# Side-chain preferences of a minibinder against lumazine synthase

The target was 6,7-dimethyl-8-ribityllumazine synthase from Pseudomonadota.

Target sequence: MNQSSTNFTPATQRIAFLHATWHQDIVLNCLDGFKKELISRGYDVALIDVISVPGAFEIPLQAKLLAKSGRYSAIAGSALVVDGGIYRHDFVAQTVCNALMQIQLETEVPVVTAVLTPHNFHEHGEHVEYYSHHFIKKGVELANACDQAIQLTEQAKMNLS

Starting binder sequence: SEYTPLEQELERLSEQADAYYRQLYEYSQQGVSENAPEVQEVYKKFSAVLEKLKEAQKEWLAQ

Here is the predicted structure of the unmutated complex.
């Protein structure tokens, strides 16, 4: 009898959620959307490890260490990158995303990201509120990408082994 | 696959917030003062939509 179906069990999948602490009051709304959507898909929220890093540049090394640990089905990274540092915000975001792509290919652990670079971020209440809501939506999108990446990777490994 | 009424409302409010944010950005790029009556009117509408969006998202997160 040919049993070709995947036995994907969301409830056993461990996920690392990495977030930058810069503007974390906004960025952690991403985690709220992320958790809610994964719960609706059968994931166990107790298996979502939340790791804080100072800024977006610190995400890639931690992602690599976590991916190489063998504990995680996927790594999710989130940050809000605004101008105001030594480097331009679009350069920071692109550098981080490129590094995470390399880590994904090197480790064969899916890495999904929600790193936003707003063009006109002001620290007014309305801008903070707007991006707080926007990051909840990004969290839902990130959860969908995470779930799909895990399933695709597990299926590929199963078929090629 | 079918949006609930709450999810439809969230999408509508989010689209309104996006439009007001974009309008404020355009005024800023044109050098229009934030004190200008037309800019203040958009900020008032933006704030009102954000309040509704906050309540709807809180409800949605709580299920």
């Amino acid at each position: 009898m040919n049993q070709s179906s995947t036995n994907f069990t969301p409830a056993t999948q461990r996920i690392a959620f990495l977030h930058a602490t810069w503007h974390q009051d906004i960025v952690l709304n991403c985690l709220d959307g992320f958790k809610k959507e994964l719960i609706s898909r059968g994931y166990d929220v107790a298996l979502i490890d939340v790791i804080s890093v100072p800024g977006a540049f610190e995400i890639p090394l931690q992602a690599k260490l976590l991916a190489k640990s063998g504990r995680y089905s996927a790594i999710a990274g989130s940050a809000l990158v605004v101008d105001g540092g030594i480097y331009r915000h679009d350069f920071v975001a692109q550098t981080v995303c490129n590094a995470l792509m390399q880590i994904q290919l090197e480790t064969e652990v899916p890495v999904v990201t929600a790193v936003l670079t707003p063009h006109n971020f002001h620290e007014h209440g309305e801008h903070v509120e707007y991006y707080s809501h926007h990051f909840i939506k990004k969290g839902v999108e990130l959860a969908n990408a995470c779930d799909q990446a895990i399933q695709l990777t597990e299926q590929a490994k199963m078929n090629l082994s | 696959s079918e949006y609930t009424p709450l999810e439809q409302e969230l999408e509508r409010l989010s689209e309104q917030a996006d439009a007001y944010y974009r309008q404020l950005y355009e005024y800023s790029q044109q050098g229009v003062s934030e004190n200008a009556p037309e800019v203040q009117e958009v900020y008032k509408k933006f704030s009102a939509v954000l309040e509704k969006l906050k309540e709807a998202q809180k409800e949605w997160l709580a299920q």

All structures and outcomes below are a model's predictions, plausible but unverified by experiment.

## The two ends of the interface

The first trial made K54R and L61F in the binder's second helix, where K54 had rested against target H133 and L61 against target D32 and K36. Computed binding went up, and this design became the reference, the running best on which further substitutions were made. R54 added a salt bridge to target E129, while the larger F61 also reached target I136. Either could have accounted for the gain.

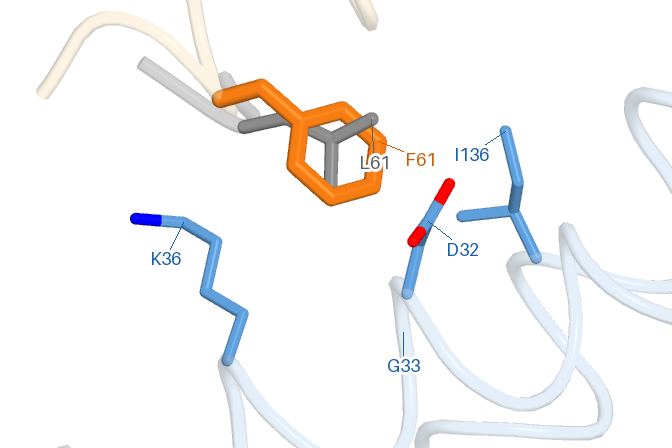
L61F beside target D32, K36 and I136, with the old side chain gray, the new one orange and target residues blue. Each close-up shows one of several predicted models, with close polar atoms joined by dashes; the text counts only contacts that most of the models share.

Trial 2 introduced R22E and S28E in the first helix. R22 had no lasting partner, and S28 hydrogen-bonded to target N120. The pair outperformed the reference in silico and was kept. E22 bonded to target H119 and E28 to target N120 and H122, suggesting that carboxylates suited the hydrogen-bond donors of this loop.

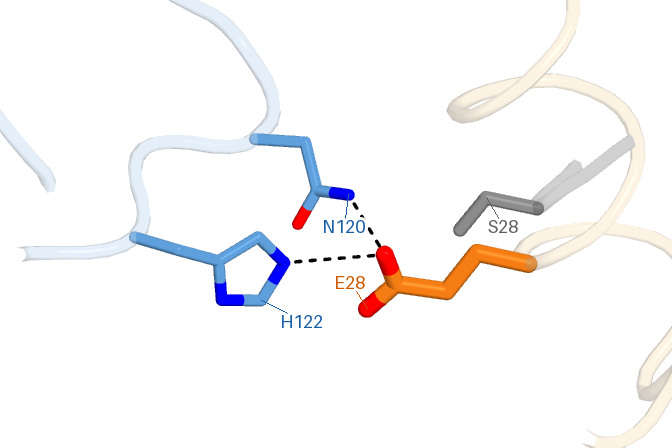
S28E with target N120 and H122.

## The central surface around target Y130 and H133

Trial 3 combined Y21L and L53Y. In the first helix, Y21 had lain against target H127, Y130 and Y131, hydrogen-bonding to Y131 and the N120 backbone; in the second, L53 touched target H133. By the model, the variant was far less likely to bind, and it was discarded. It could not be placed reliably on the target, leaving no contacts to explain the loss.

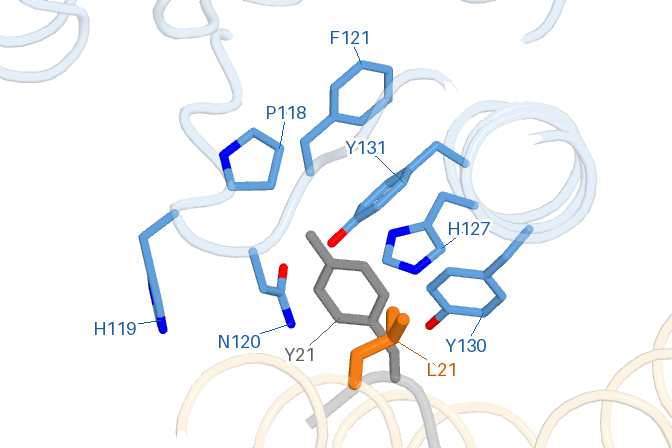
Y21L among target N120, H127, Y130 and Y131.

In trial 4, F46I and L50I altered neighboring turns of the second helix. Both original residues touched target E126 and Y130, and L50 also met E129. Computed binding fell sharply, so the reference stood. No dependable bound arrangement emerged. Isoleucine branches close to the backbone and may have fitted this helical face poorly.

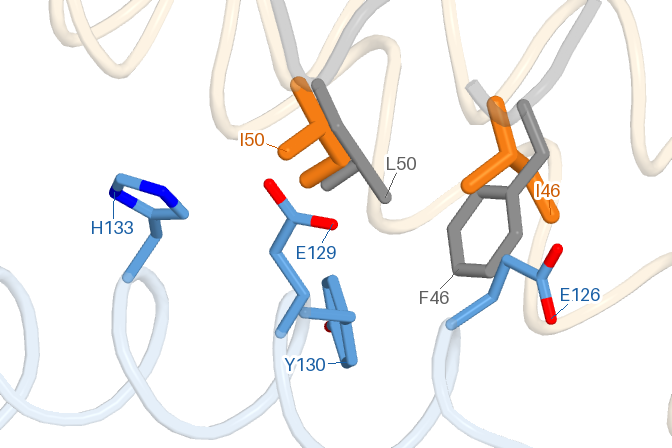
F46I and L50I facing target E126, E129 and Y130.

Trial 5 paired L50I with Q57G. Farther along the second helix, Q57 had contacted target H133 and I136, hydrogen-bonding to the histidine's side chain and backbone. The design was inferior by the score and was dropped. I50 lost target E126, and G57 made no persistent contact. Reduced surface coverage or glycine's tendency to loosen helices may have been responsible.

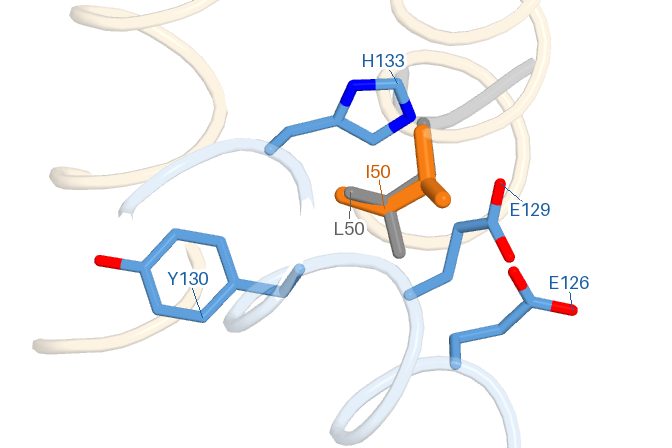
L50I near target E126, E129 and Y130.

Trial 6 made Q57F, at the same site beside target H133 and I136, together with S47R, replacing a serine hydrogen-bonded to target E126. This design was more likely to bind, by the model, and became the reference. R47 formed a salt bridge with target E126, and F57 covered target H133 and I136. The glutamine's hydrogen bonds thus appeared dispensable, at least alongside the new charge pair.

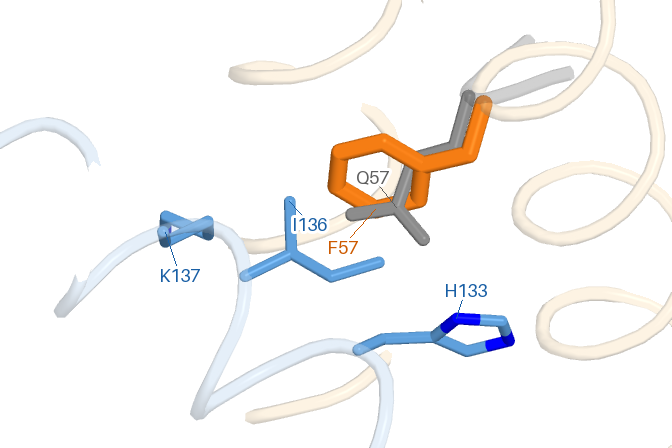
Q57F beside target H133, I136 and K137.

Trial 7 brought Y21M, at the contact with target H127, Y130 and Y131, and F57Y, over target H133 and I136. Computed binding rose, and both were carried forward. M21 stayed against target H127 and Y130 without the hydrogen bond to Y131, Y57 kept its predecessor's partners, and binder Y43 gained a bond to target H127. These contacts did not clearly explain the gain, although flexible methionine may have settled more easily among the rings.

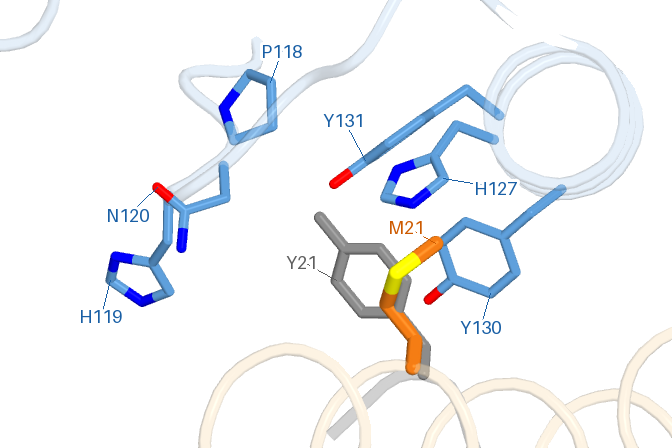
Y21M among target H127, Y130 and Y131.

Trial 8 combined S14D, A17G and D18E in the first helix with F46L in the second. S14 had only grazed target K137. A17 and F46 lay against target Y130, D18 hydrogen-bonded to it, and F46 also met target E126. The result was superior by the score and became the reference. D14 formed a salt bridge with target K137 and hydrogen bonds with Y130 and H134, while the other substituted positions largely withdrew from Y130. Aspartate was the likeliest contributor, although it was not tested alone.

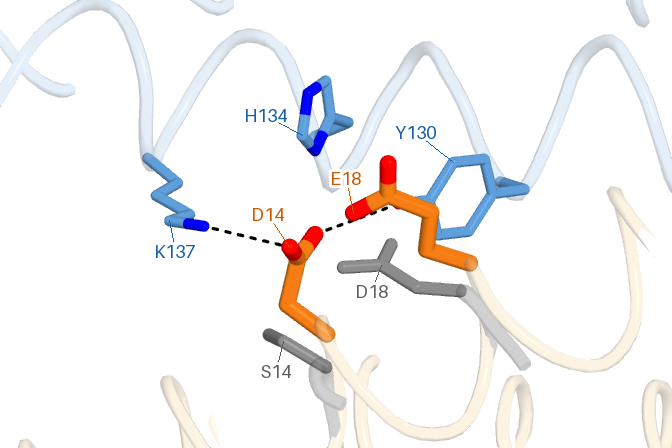
S14D and D18E with target Y130, H134 and K137.

## The patch around target K36 and I136

Trial 9 made E18K, L24S, Y57S and F61H. E18 and L24 had only brushed target Y130 and H127, respectively, whereas Y57 covered target H133 and I136, and F61 target D32, K36 and I136. The variant underperformed badly in silico and was set aside. K18 and S24 remained marginal, S57 hydrogen-bonded to target H133, and H61 retained only target I136. The loss of broad nonpolar contact plausibly outweighed the new bond.

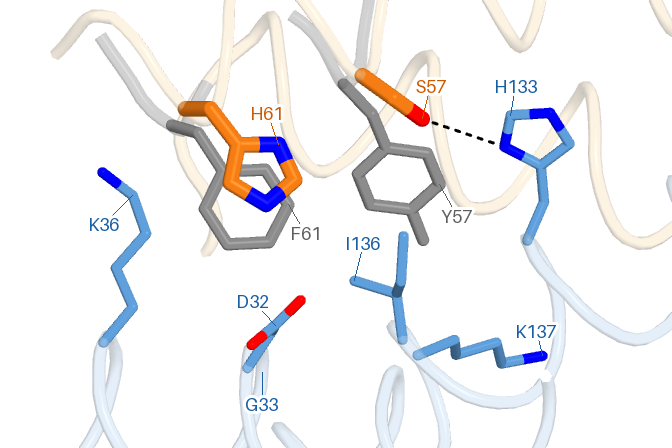
Y57S and F61H near target D32, K36, H133 and I136.

In trial 10, L53H replaced the leucine against target H133, and F61D the ring spanning target D32, K36 and I136. Computed binding went down, and neither was kept. H53 gained a hydrogen bond to target H133, but D61 held only a backbone bond to target K36. Aspartate probably covered the patch poorly and may have been repelled by target D32.

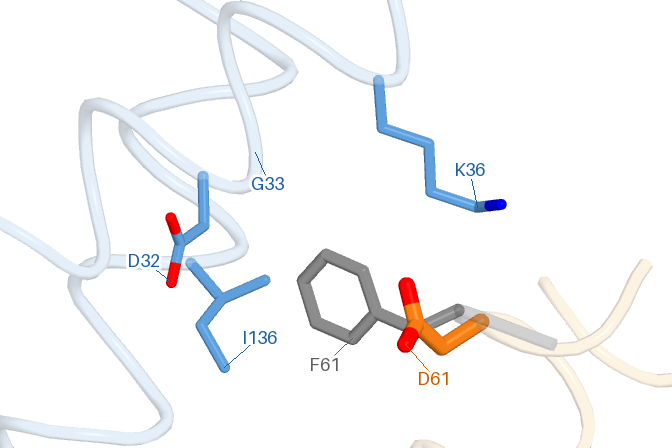
F61D beside target D32, K36 and I136.

## The target helix from E126 to K137 and its adjoining loop

Trial 11 joined Y25R with L50A. In the first helix, Y25 had leaned on target H119 and N120, while L50 spanned target E126, E129 and Y130. The model judged the design much less likely to bind, and the reference was retained. R25 scarcely reached the loop, binder E22 lost its bonds there, and A50 touched only target E129. Both sites seemed to have lost useful contact.

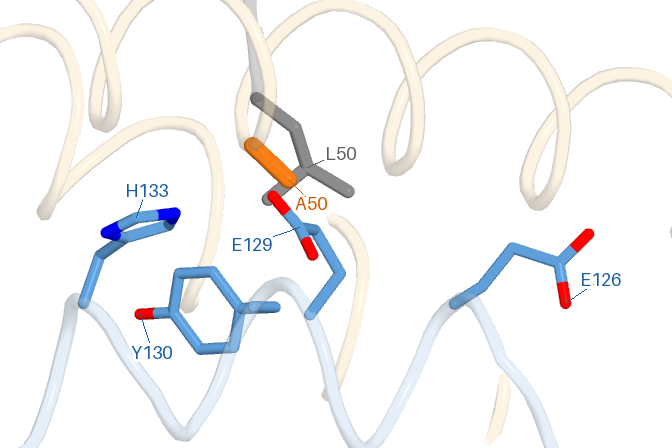
L50A facing target E126, E129 and Y130.

Trial 12 made D14M, Y25L, R47A and L50Y. D14 and R47 had formed salt bridges with target K137 and E126, respectively; Y25 met the target loop, and L50 sat beside target Y130. The design was far inferior by the score and was abandoned. No trustworthy complex was predicted, so lost charge pairs and crowding at binder position 50 remained only possible causes.

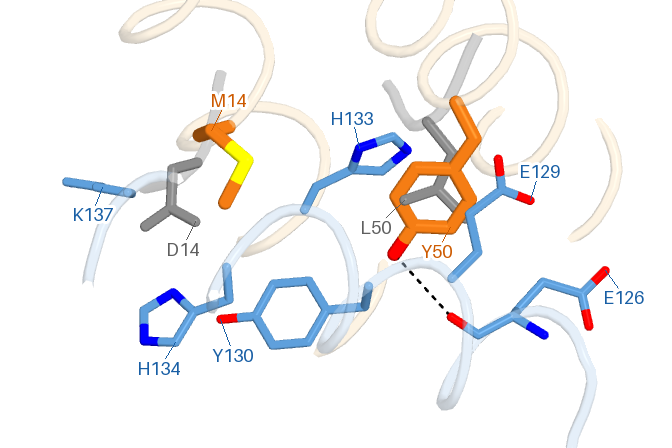
D14M and L50Y with target E126, Y130, H134 and K137.

Trial 13 placed Y43R and L53R in the second helix. Y43 had touched target E126 and hydrogen-bonded to H127, and L53 lay against target H133. A large drop in computed binding followed, leaving the reference unchanged. R43 formed a salt bridge with target E126 and R53 still met H133, but binder D14 and E22 lost hydrogen bonds. The arginines may have disturbed the seating of the first helix.

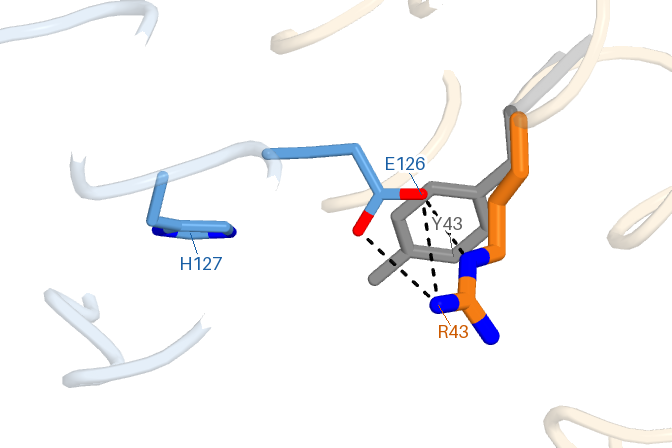
Y43R beside target E126 and H127.

Trial 14 combined D14S, at the residue bonded to target Y130, H134 and K137, with M21Q, at the contact with target H127, Y130 and Y131. It underperformed by a wide margin in silico and was rejected. S14 merely touched target K137, while Q21 bonded to target H127 but lost Y131. Both the missing charge and a polar amide among aromatic rings could have been costly.

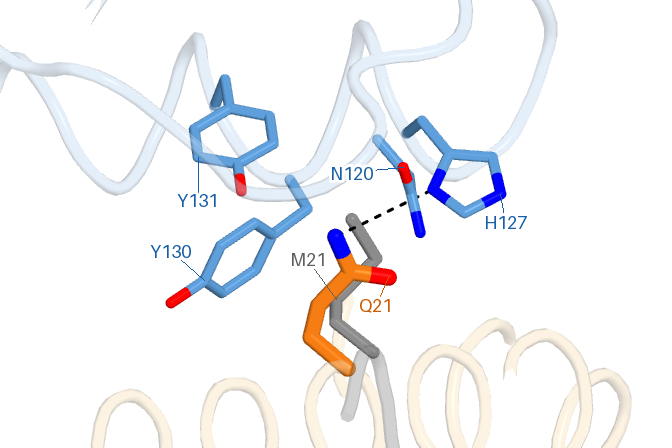
M21Q among target H127, Y130 and Y131.

Trial 15 tested M21L against those same target rings, along with E28H, replacing a glutamate bonded to target H122. Computed binding was essentially unchanged, and the reference stayed. L21 kept methionine's partners and added target N120, whereas H28 had no stable contact. Leucine therefore seemed acceptable here, which cast suspicion on L53Y in trial 3, although the surrounding sequence differed.

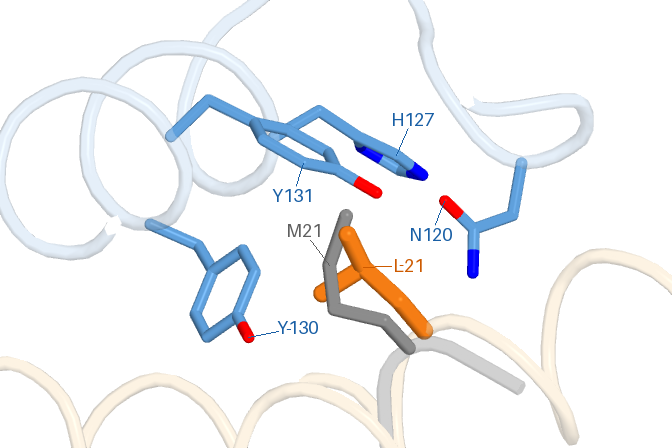
M21L with target N120, H127, Y130 and Y131.

Trial 16 made L46Y and L50F, where L46 had touched target E126 and L50 target E126, E129 and Y130. By the model, binding became far less likely, and the pair was discarded. Y46 reached target Y130, but F50 and binder R47 lost close contact with target E126, and binder D14 and Y43 lost hydrogen bonds. The adjacent rings may have been too bulky for a close fit.

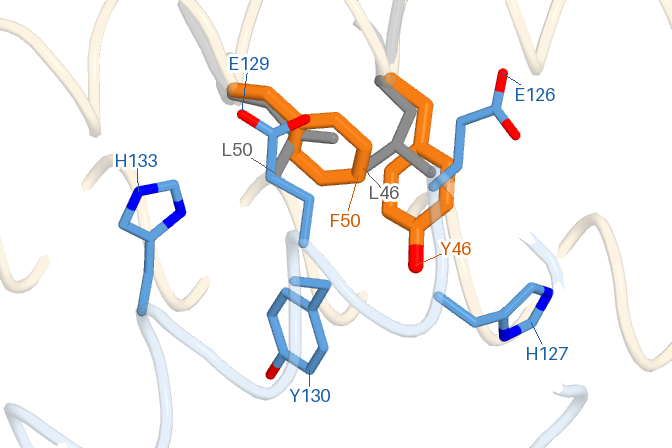
L46Y and L50F facing target E126, H127, E129 and Y130.

## The interface as a whole

The best design was that of trial 8, far superior to the start by the score. It carried S14D, A17G, D18E, Y21M, R22E, S28E, F46L, S47R, K54R, Q57Y and L61F.

Final binder sequence: SEYTPLEQELERLDEQGEAYMEQLYEYEQQGVSENAPEVQEVYKKLRAVLEKLREAYKEWFAQ

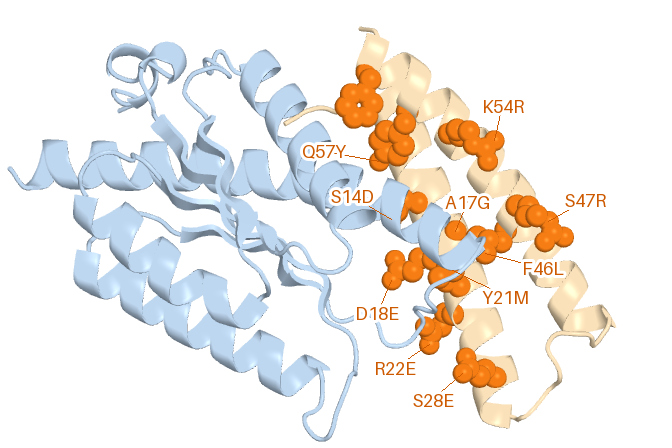
The final complex, with the target pale blue, the binder pale orange and side chains that differ from the start as orange spheres.

The predictions favored nonpolar contacts flanked by complementary charges, although substitutions always came in groups and individual preferences remained inferences. On the binder's first helix, they favored aspartate at 14 for target Y130, H134 and K137, and methionine or leucine at 21 for target H127, Y130 and Y131. Binder E22, Y25 and the apparently replaceable E28 engaged the target loop from H119 to H122.

On the second helix, they favored arginines at 47 and 54 opposite target E126 and E129, tyrosine at 43, and leucines at 46, 50 and 53. Aromatic residues at 57, 60 and 61 covered the target surface formed by K36, H133, I136 and V140. Every design that replaced binder L50, whether with a smaller, differently branched or aromatic residue, had lower computed binding. The predictions also argued against removing the charge at binder position 14, replacing leucine at 53, shrinking 57, or putting a polar residue at 61, since a new hydrogen bond or salt bridge often failed to offset the contacts lost with it.